Side-chain replacements in a nanobody directed at ClpS

The target was the bacterial ATP-dependent Clp protease adaptor ClpS: MAAVSLHRASSAGRPETIDSSRRDFGWRTILFNCDCHSFQQVAFQLVKAIRCDFQRGLALANVVHLTGSATVFKGSRERCEAVSEVLGAIGLRVTVDQ

The starting binder was a nanobody (VHH): QVQLQESGGGLVQAGGSLRLSCAASGRTFRIYLVGWFRQAPGKEREFVAAIMWENGLTNYADSVKGRFTISRDNAKNTVYLQMNSLKPEDTAVYYCAAKAKPEGGRAKTYWGQGTQVTVSS

This is the structural model for those sequences.
């Protein structure tokens, strides 16, 4: 989400951006279990998607496998969708919701 | 098809140690992943540690890394969680979970009944 100075009359009377200093956007990316990839493949893709270390990626992969799904990232809609796209690039099932 | 029984919980002082056991019975040869989770009252269940059966690869939640060790004894079909340097925030019901692939079906997760760990300050 791009930051925009106050200028309310320029787009239907409302700015498109919210104060970016708030970090609680309420969006999340949820990864679902599949039997289509190894734990290492999932962990590596998580490293790419959310920039965690490999052990954290492996922990999340184990959680997803044991519980069926897990929230792997929380943030803005844009960031959650970006994470979803990286995970989906190798065929992992992913959703974004609030 | 798989039954899990945790044991080893109890009351311990901060700084102390406990070893939890998760004994598996039934069709245990199909188990390939075992994990420990914990849940404090009013909180979501959280991951603690897991071990892959085939290669012994372990992983841990950041909050327990360096203090807890997961291990297994294939001969006894038992997984252990050695908990050292315990803190009051480790107080929770600890659950064992095992993923197993039944014949002709999808892999399924089996849960134990839980064992209480209480760490007093």
């Amino acid at each position: 989400m791009a930051a925009v100075s106050l200028h309310r009359a320029s787009s239907a009377g409302r700015p498109e951006t919210i104060d970016s200093s708030r970090r609680d956007f309420g969006w999340r990316t949820i990864l679902f279990n599949c039997d289509c990839h190894s734990f290492q493949q999932v962990a590596f893709q998580l490293v790419k998607a959310i920039r965690c270390d490999f052990q954290r990626g492996l922990a999340l992969a184990n959680v997803v496998h044991l519980t069926g799904s897990a929230t792997v990232f929380k943030g803005s809609r844009e960031r959650c969708e970006a994470v979803s796209e990286v995970l989906g690039a190798i065929g992992l099932r992913v959703t974004v919701d609030q | 098809q798989v039954q899990l029984q945790e044991s080893g919980g109890g009351l311990v002082q901060a700084g102390g140690s406990l070893r939890l056991s998760c004994a598996a019975s039934g069709r245990t040869f199909r188990i390939y992943l075992v994990g420990w989770f914990r849940q404090a009252p009013g909180k979501e269940r959280e991951f603690v540690a897991a071990i892959m059966w085939e290669n012994g690869l372990t992983n841990y939640a950041d909050s327990v890394k360096g203090r807890f060790t997961i291990s297994r004894d294939n001969a006894k079909n038992t997984v252990y969680l050695q908990m050292n340097s315990l803190k009051p925030e480790d107080t929770a019901v600890y659950y064992c979970a095992a993923k197993a692939k039944p014949e002709g079906g999808r892999a399924k997760t089996y849960w134990g009944q839980g064992t209480q760990v209480t760490v007093s300050s």

Residues are numbered sequentially along each chain, not by an antibody scheme. Every structure and binding outcome described here was computed rather than measured.

The site was largely helical, comprising target Phe39, Gln40 and residues from Phe54 to Thr67, together with Cys34 and Asp35 in a loop. The nanobody met it with all three complementarity-determining regions (CDRs) and with its framework, where Phe37 lay against target Leu66 and Thr67, Phe47 against Ala59 and Val63, and Trp111 against Thr67. Each round modified the best design so far, initially the starting nanobody, and was compared with it. Replaced residues always belong to the binder.

Round 1 changed leucine 33 to phenylalanine, leucine 57 to alanine and asparagine 59 to serine. Leu33 in CDR1 had rested on target His65 and Leu66; in CDR2, Leu57 had grazed target Leu58, and Asn59 had lain against Leu58 and Ala59. The variant was a poorer predicted binder and could not be placed confidently. Shortening both CDR2 side chains may have uncovered target Leu58.

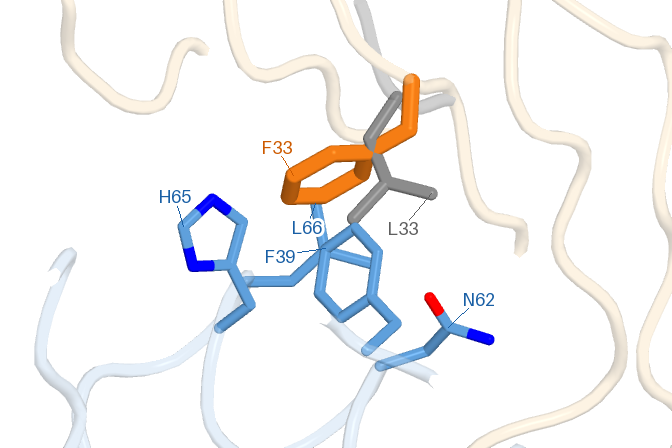
Leucine 33 to phenylalanine, overlaid on the earlier pose, with the old side chain gray, the new one orange and target Phe39, Asn62, His65 and Leu66 blue. Dashes in these pictures mark polar contacts in a single prediction; the description keeps to bonds found in a majority of the models.

Round 2 changed methionine 52 to isoleucine, lysine 99 to tyrosine and arginine 106 to proline. Met52 in CDR2 had contacted target Phe39. In CDR3, Lys99 had leaned on target His65 and hydrogen-bonded to its backbone, while Arg106 had no lasting partner. Predicted binding was greatly reduced, and no reliable pose emerged. A rigid ring at 99 or a proline constraining the loop could have been responsible.

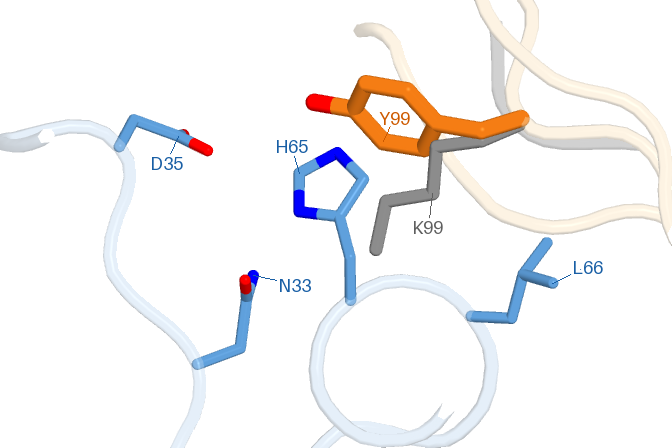
Lysine 99 to tyrosine, overlaid on the earlier pose, beside target Asp35, His65 and Leu66.

Round 3 converted leucine 33 to asparagine, asparagine 55 to leucine and asparagine 59 to glutamine. Leu33 had touched target His65 and Leu66, Asn55 in CDR2 had brushed Gln40, and Asn59 had met Leu58 and Ala59. The variant underperformed in silico, with its placement uncertain. A polar amide at 33 was probably a poor partner for target Leu66.

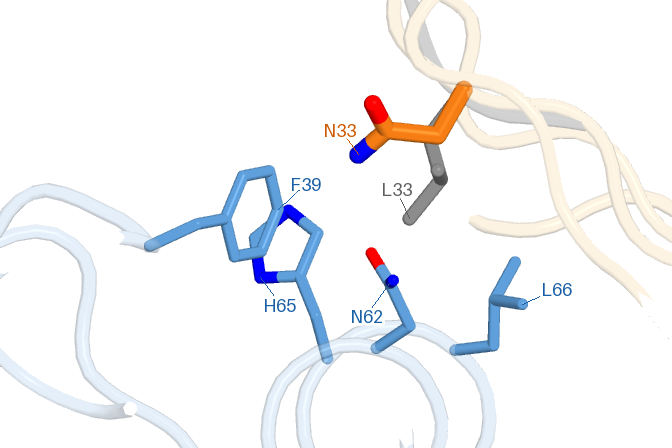
Leucine 33 to asparagine, overlaid on the earlier pose, among target Phe39, Asn62, His65 and Leu66.

In round 4, the replacements were tyrosine 32 to phenylalanine, alanine 97 to asparagine and threonine 109 to asparagine. Tyr32 in CDR1 had contacted and hydrogen-bonded to target His65. In CDR3, Ala97 had grazed target Leu66, while Thr109 had pressed against that leucine and hydrogen-bonded to its backbone. The set was computed to be strongly unfavorable and gave no dependable pose. Both hydrogen bonds may have been disturbed.

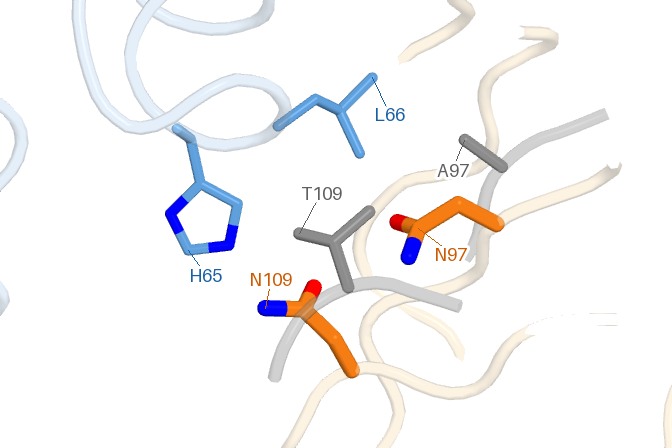
Threonine 109 to asparagine and alanine 97 to asparagine, with target His65 and Leu66.

Round 5 changed leucine 33 to asparagine, alanine 97 to leucine and threonine 109 to phenylalanine. All three original residues had bordered target Leu66. The combination was predicted to weaken binding greatly, leaving the arrangement unresolved. Phenylalanine lacks threonine's hydrogen-bonding hydroxyl, and two enlarged side chains may have crowded the target leucine.

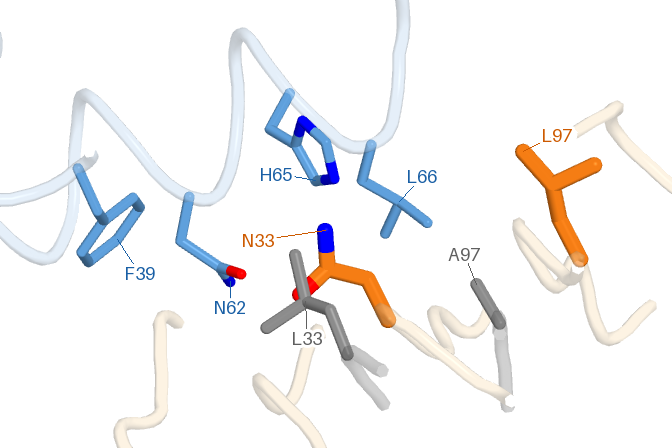
Leucine 33 to asparagine and alanine 97 to leucine, with target Phe39, Asn62, His65 and Leu66.

Round 6 took glutamate 54 to lysine, lysine 99 to leucine and glutamate 103 to valine. Of these, only Lys99 had engaged the target steadily, at His65. The variant was a much poorer predicted binder, without a trustworthy pose. Leucine could not supply the lysine's hydrogen bond, but that loss could not be separated from the altered charges in CDR2 and CDR3.

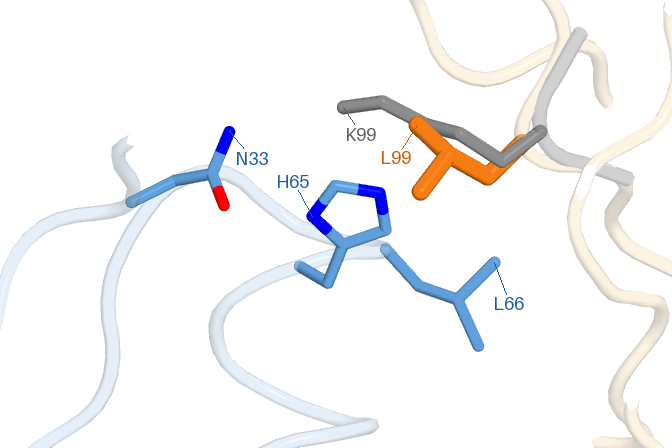
Lysine 99 to leucine, overlaid on the earlier pose, near target Asn33, His65 and Leu66.

Round 7 changed tyrosine 32 to phenylalanine, leucine 33 to valine and threonine 58 to leucine. Both CDR1 residues had touched target His65, Leu33 also reaching Leu66, while Thr58 in CDR2 had skimmed target Gln55. Predicted binding was reduced, and the new contacts were uncertain. Valine may have been too short to fill the space left by Leu33.

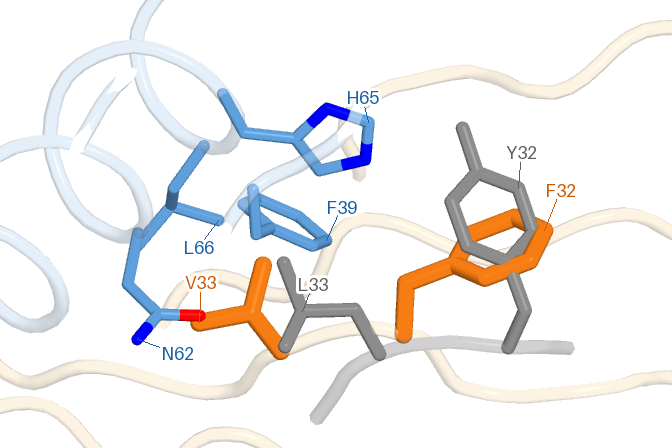
Leucine 33 to valine and tyrosine 32 to phenylalanine, with target Phe39, Asn62, His65 and Leu66.

Round 8 combined tyrosine 32 to glutamine, threonine 58 to tryptophan and alanine 97 to methionine. Tyr32 had hydrogen-bonded to target His65, whereas Thr58 and Ala97 had only brushed Gln55 and Leu66, respectively. The variant underperformed severely in silico and had no reliable placement. The two lightly touching positions perhaps lacked room for large side chains.

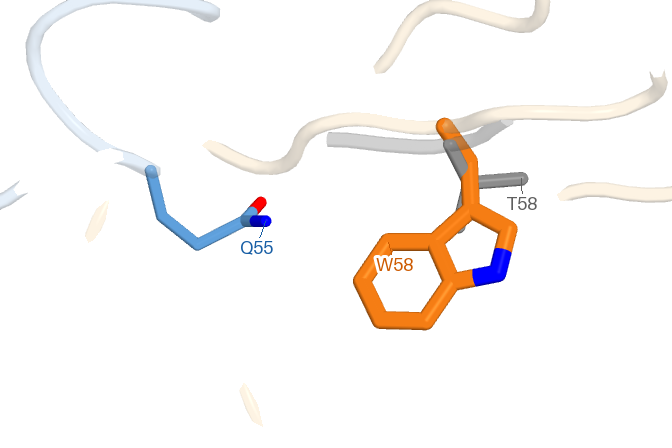
Threonine 58 to tryptophan, overlaid on the earlier pose, beside target Gln55.

Round 9 changed leucine 33 to tyrosine, methionine 52 to isoleucine and threonine 58 to methionine. Leu33 had rested on target His65 and Leu66, Met52 on Phe39, and Thr58 lightly on Gln55. This was computed to be highly unfavorable, with no convincing pose. As in round 1, an aromatic ring may have fitted badly at 33.

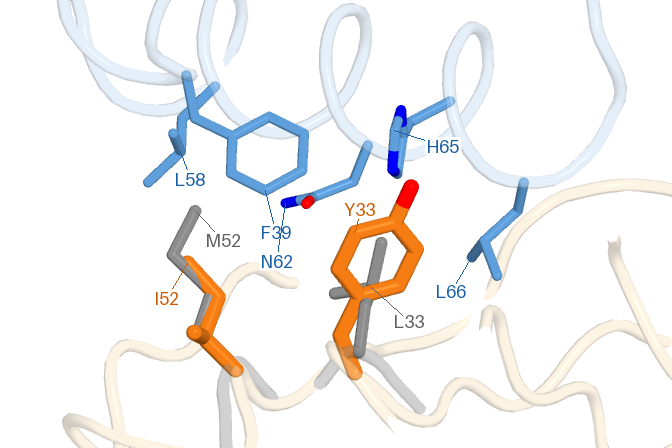
Leucine 33 to tyrosine and methionine 52 to isoleucine, overlaid on the earlier pose, with target Phe39, Leu58, His65 and Leu66.

Round 10 converted tyrosine 32 to arginine, leucine 57 to phenylalanine and asparagine 59 to aspartate. Tyr32 had engaged target His65, and the CDR2 pair had adjoined Leu58, with Asn59 also on Ala59. Predicted binding was sharply reduced, and the complex was poorly defined. A charged aspartate against those nonpolar target residues was one plausible cost.

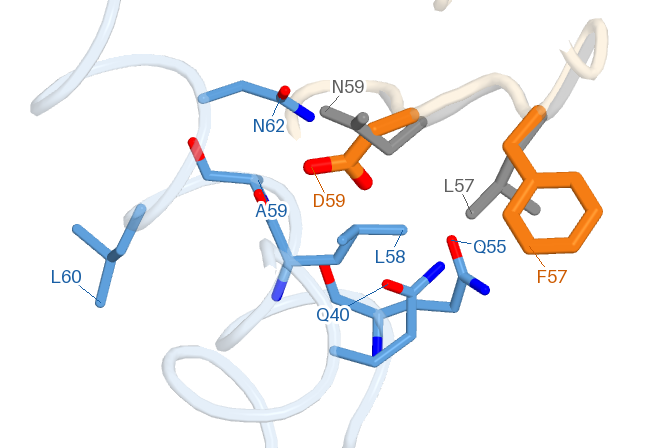
Asparagine 59 to aspartate and leucine 57 to phenylalanine, overlaid on the earlier pose, with target Gln55, Leu58 and Ala59.

Round 11 changed tyrosine 32 to leucine, methionine 52 to isoleucine and lysine 99 to leucine. Tyr32 and Lys99 had both hydrogen-bonded to target His65, and Met52 had contacted Phe39. The variant was a much better predicted binder and became the best design so far.

Ile52 now lay against target Phe39 and Leu58, Leu99 also met Phe39, and Leu32 grazed it. The hydrogen bonds to target His65 disappeared, as did binder Leu33's contact with that histidine. The gain probably came from gathering aliphatic side chains around the Phe39 ring and shielding it from water. Ile52 and Leu99 had each appeared in unfavorable sets, so their value may depend on their neighbors, and no single replacement could be credited.

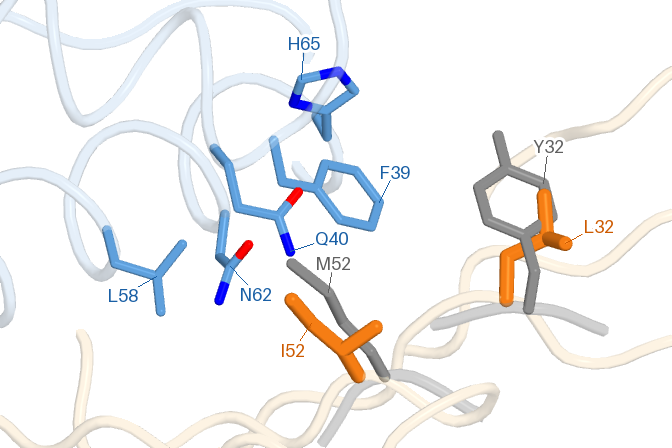
Methionine 52 to isoleucine and tyrosine 32 to leucine, with target Phe39, Leu58 and His65.

Working from this design, round 12 changed leucine 99 to arginine, alanine 100 to valine and glutamate 103 to arginine. Among these CDR3 residues, only Leu99 had a steady partner, target Phe39. Predicted binding was essentially unchanged, and the replacements were not kept. Arg99 formed a salt bridge with target Asp35 and touched His65, which binder Leu33 also regained. These contacts may have roughly compensated for the lost hydrophobic one.

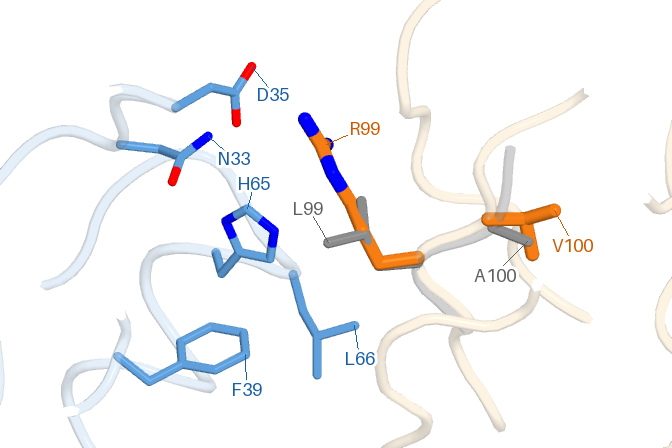
Leucine 99 to arginine and alanine 100 to valine, with target Asp35, Phe39 and His65.

Round 13 took leucine 32 to serine, isoleucine 52 to lysine and leucine 57 to methionine. Leu32 had skimmed target Phe39, Ile52 had bridged Phe39 and Leu58, and Leu57 by now rested on Leu58. The set was predicted to weaken binding. The pose shifted, Ser32 and Met57 made no lasting contact, and Lys52 scarcely reached Phe39. Binder Asn59 gained hydrogen bonds to target Gln55 and to the backbones of Gln55 and Ala59, but these apparently did not repay the loss of nonpolar packing.

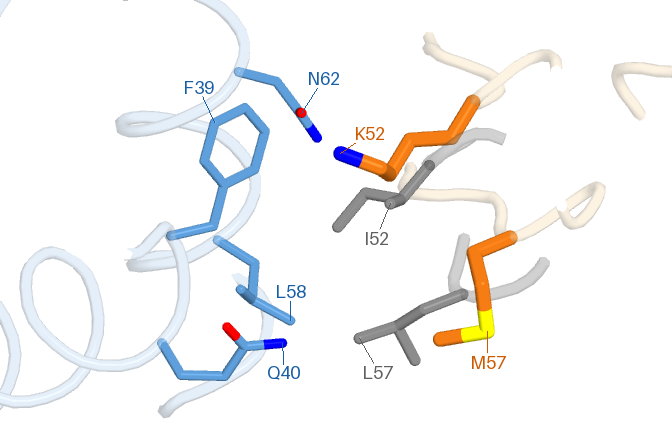
Isoleucine 52 to lysine and leucine 57 to methionine, with target Phe39, Gln40, Leu58 and Asn62.

Round 14 changed leucine 33 to isoleucine, alanine 50 to tyrosine and asparagine 59 to serine. Leu33 had by now sat among target Phe39, Asn62 and Leu66, with Ala50 of CDR2 against Asn62 and Asn59 against Leu58 and Ala59. The variant underperformed greatly in silico and could not be positioned reliably. Tyrosine was possibly too large for a place where a methyl group already reached the helix.

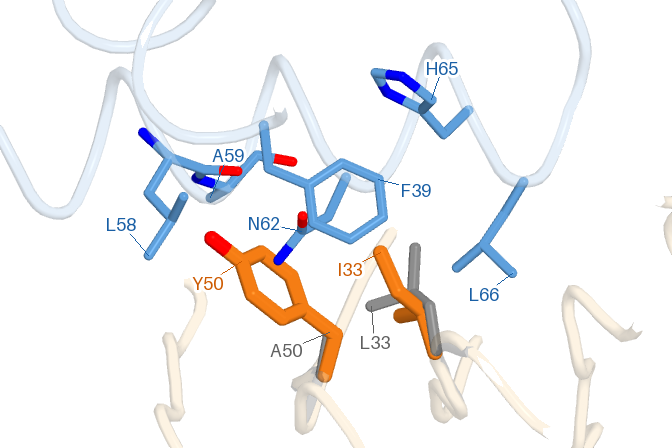
Leucine 33 to isoleucine and alanine 50 to tyrosine, overlaid on the earlier pose, with target Phe39, Asn62 and Leu66.

Round 15 combined leucine 33 to methionine, alanine 97 to valine and alanine 98 to glutamate. Leu33 had contacted target Phe39, Asn62 and Leu66, and both CDR3 alanines had brushed Leu66. Predicted binding was greatly reduced, with no clear pose. Added bulk and charge at the base of CDR3 may have disrupted the fit around that leucine.

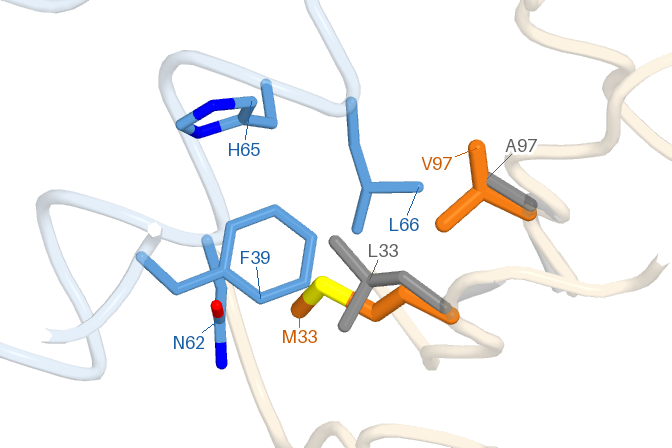
Leucine 33 to methionine and alanine 97 to valine, overlaid on the earlier pose, with target Phe39, Asn62 and Leu66.

Round 16 changed threonine 28 to glycine, glutamate 54 to lysine and alanine 107 to arginine, one in each CDR. None had touched the target consistently. The variant outperformed the best design so far in silico and took its place. Arg107 lay against target Asp35 and formed a salt bridge with it, while Gly28 and Lys54 had no steady partners. Reaching this acidic residue without giving up Leu99 was the likeliest explanation, although the arginine was not tested alone.

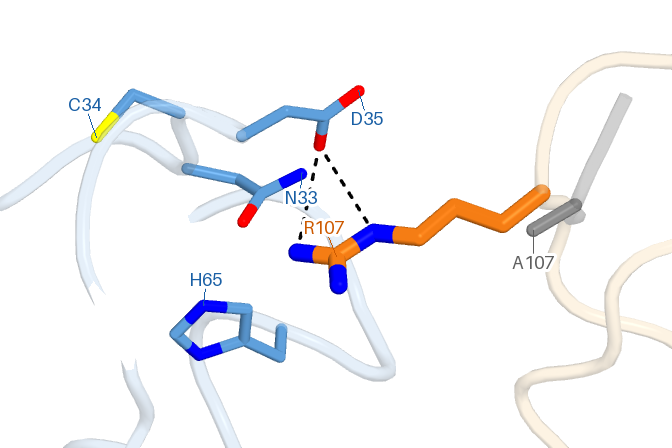
Alanine 107 to arginine, with target Asn33, Cys34, Asp35 and His65.

Round 17 converted leucine 32 to tryptophan, alanine 98 to tryptophan and threonine 109 to phenylalanine. Leu32 had grazed target Phe39 and Ala98 had grazed Leu66, whose backbone was hydrogen-bonded to Thr109. The set was computed to be strongly unfavorable, and its contacts could not be assigned. Three aromatic side chains probably overfilled the interface, besides removing the threonine hydroxyl.

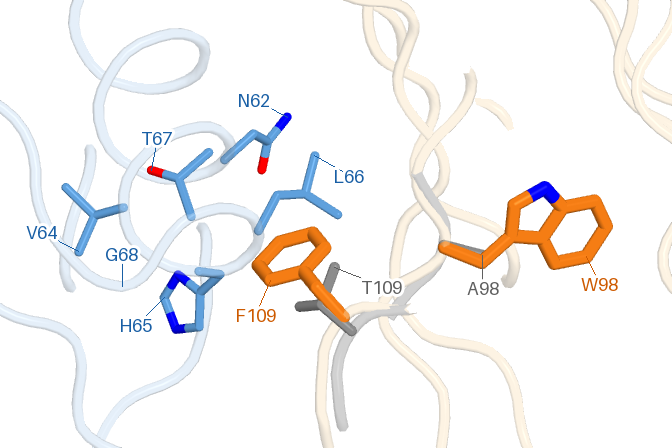
Threonine 109 to phenylalanine and alanine 98 to tryptophan, overlaid on the earlier pose, with target His65, Leu66 and Thr67.

Round 18 changed leucine 33 to lysine, arginine 107 to serine and threonine 109 to leucine. Leu33 had nestled among target Phe39, Asn62 and Leu66, Arg107 had paired with Asp35, and Thr109 had hydrogen-bonded to Leu66. The variant was a far poorer predicted binder, lacking a dependable pose. It presumably suffered from losing the salt bridge and hydrogen bond while placing a charge in a largely nonpolar patch.

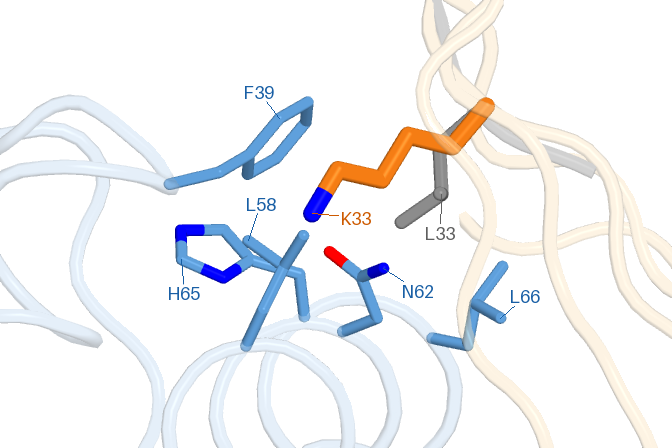
Leucine 33 to lysine, overlaid on the earlier pose, with target Phe39, Asn62 and Leu66.

The best design overall came from round 16 and carried Gly28, Leu32, Ile52, Lys54, Leu99 and Arg107. It was a far better predicted binder than the starting nanobody, with a confidently modelled interface. Its sequence was: QVQLQESGGGLVQAGGSLRLSCAASGRGFRILLVGWFRQAPGKEREFVAAIIWKNGLTNYADSVKGRFTISRDNAKNTVYLQMNSLKPEDTAVYYCAALAKPEGGRRKTYWGQGTQVTVSS

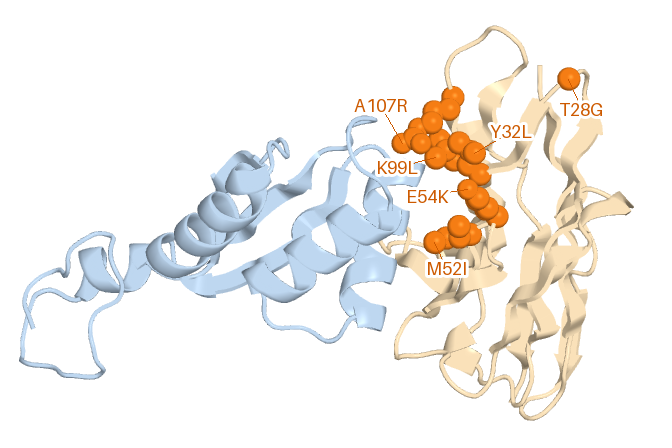
The final complex, with the target pale blue, the binder pale orange and side chains differing from the start shown as orange spheres.

For this site, the predictions favor medium-sized aliphatic side chains around target Phe39 and Leu58, supplied by binder Leu33, Ile52, Leu57 and Leu99, with Leu32 at the margin. They also favor a positive residue within reach of target Asp35, here Arg107. Hydrogen bonds to target His65 appeared dispensable. Along the helix, the preferred design kept a small Ala50 against target Asn62, a neutral Asn59 against Leu58 and Ala59, and Thr109 hydrogen-bonded to the backbone of Leu66. The framework aromatics Phe37, Phe47 and Trp111 completed the interface but were never varied.

The predictions argue against replacing binder Leu33, Asn59 or Thr109, enlarging Ala50, Thr58, Ala97 or Ala98, or putting a charge at position 52. Every variant that did so was a poorer predicted binder, although each carried other replacements, so these cautions are inferred from combinations. Overall, they favor a closely fitted hydrophobic center with a salt bridge at its edge and no added bulk around target Leu66.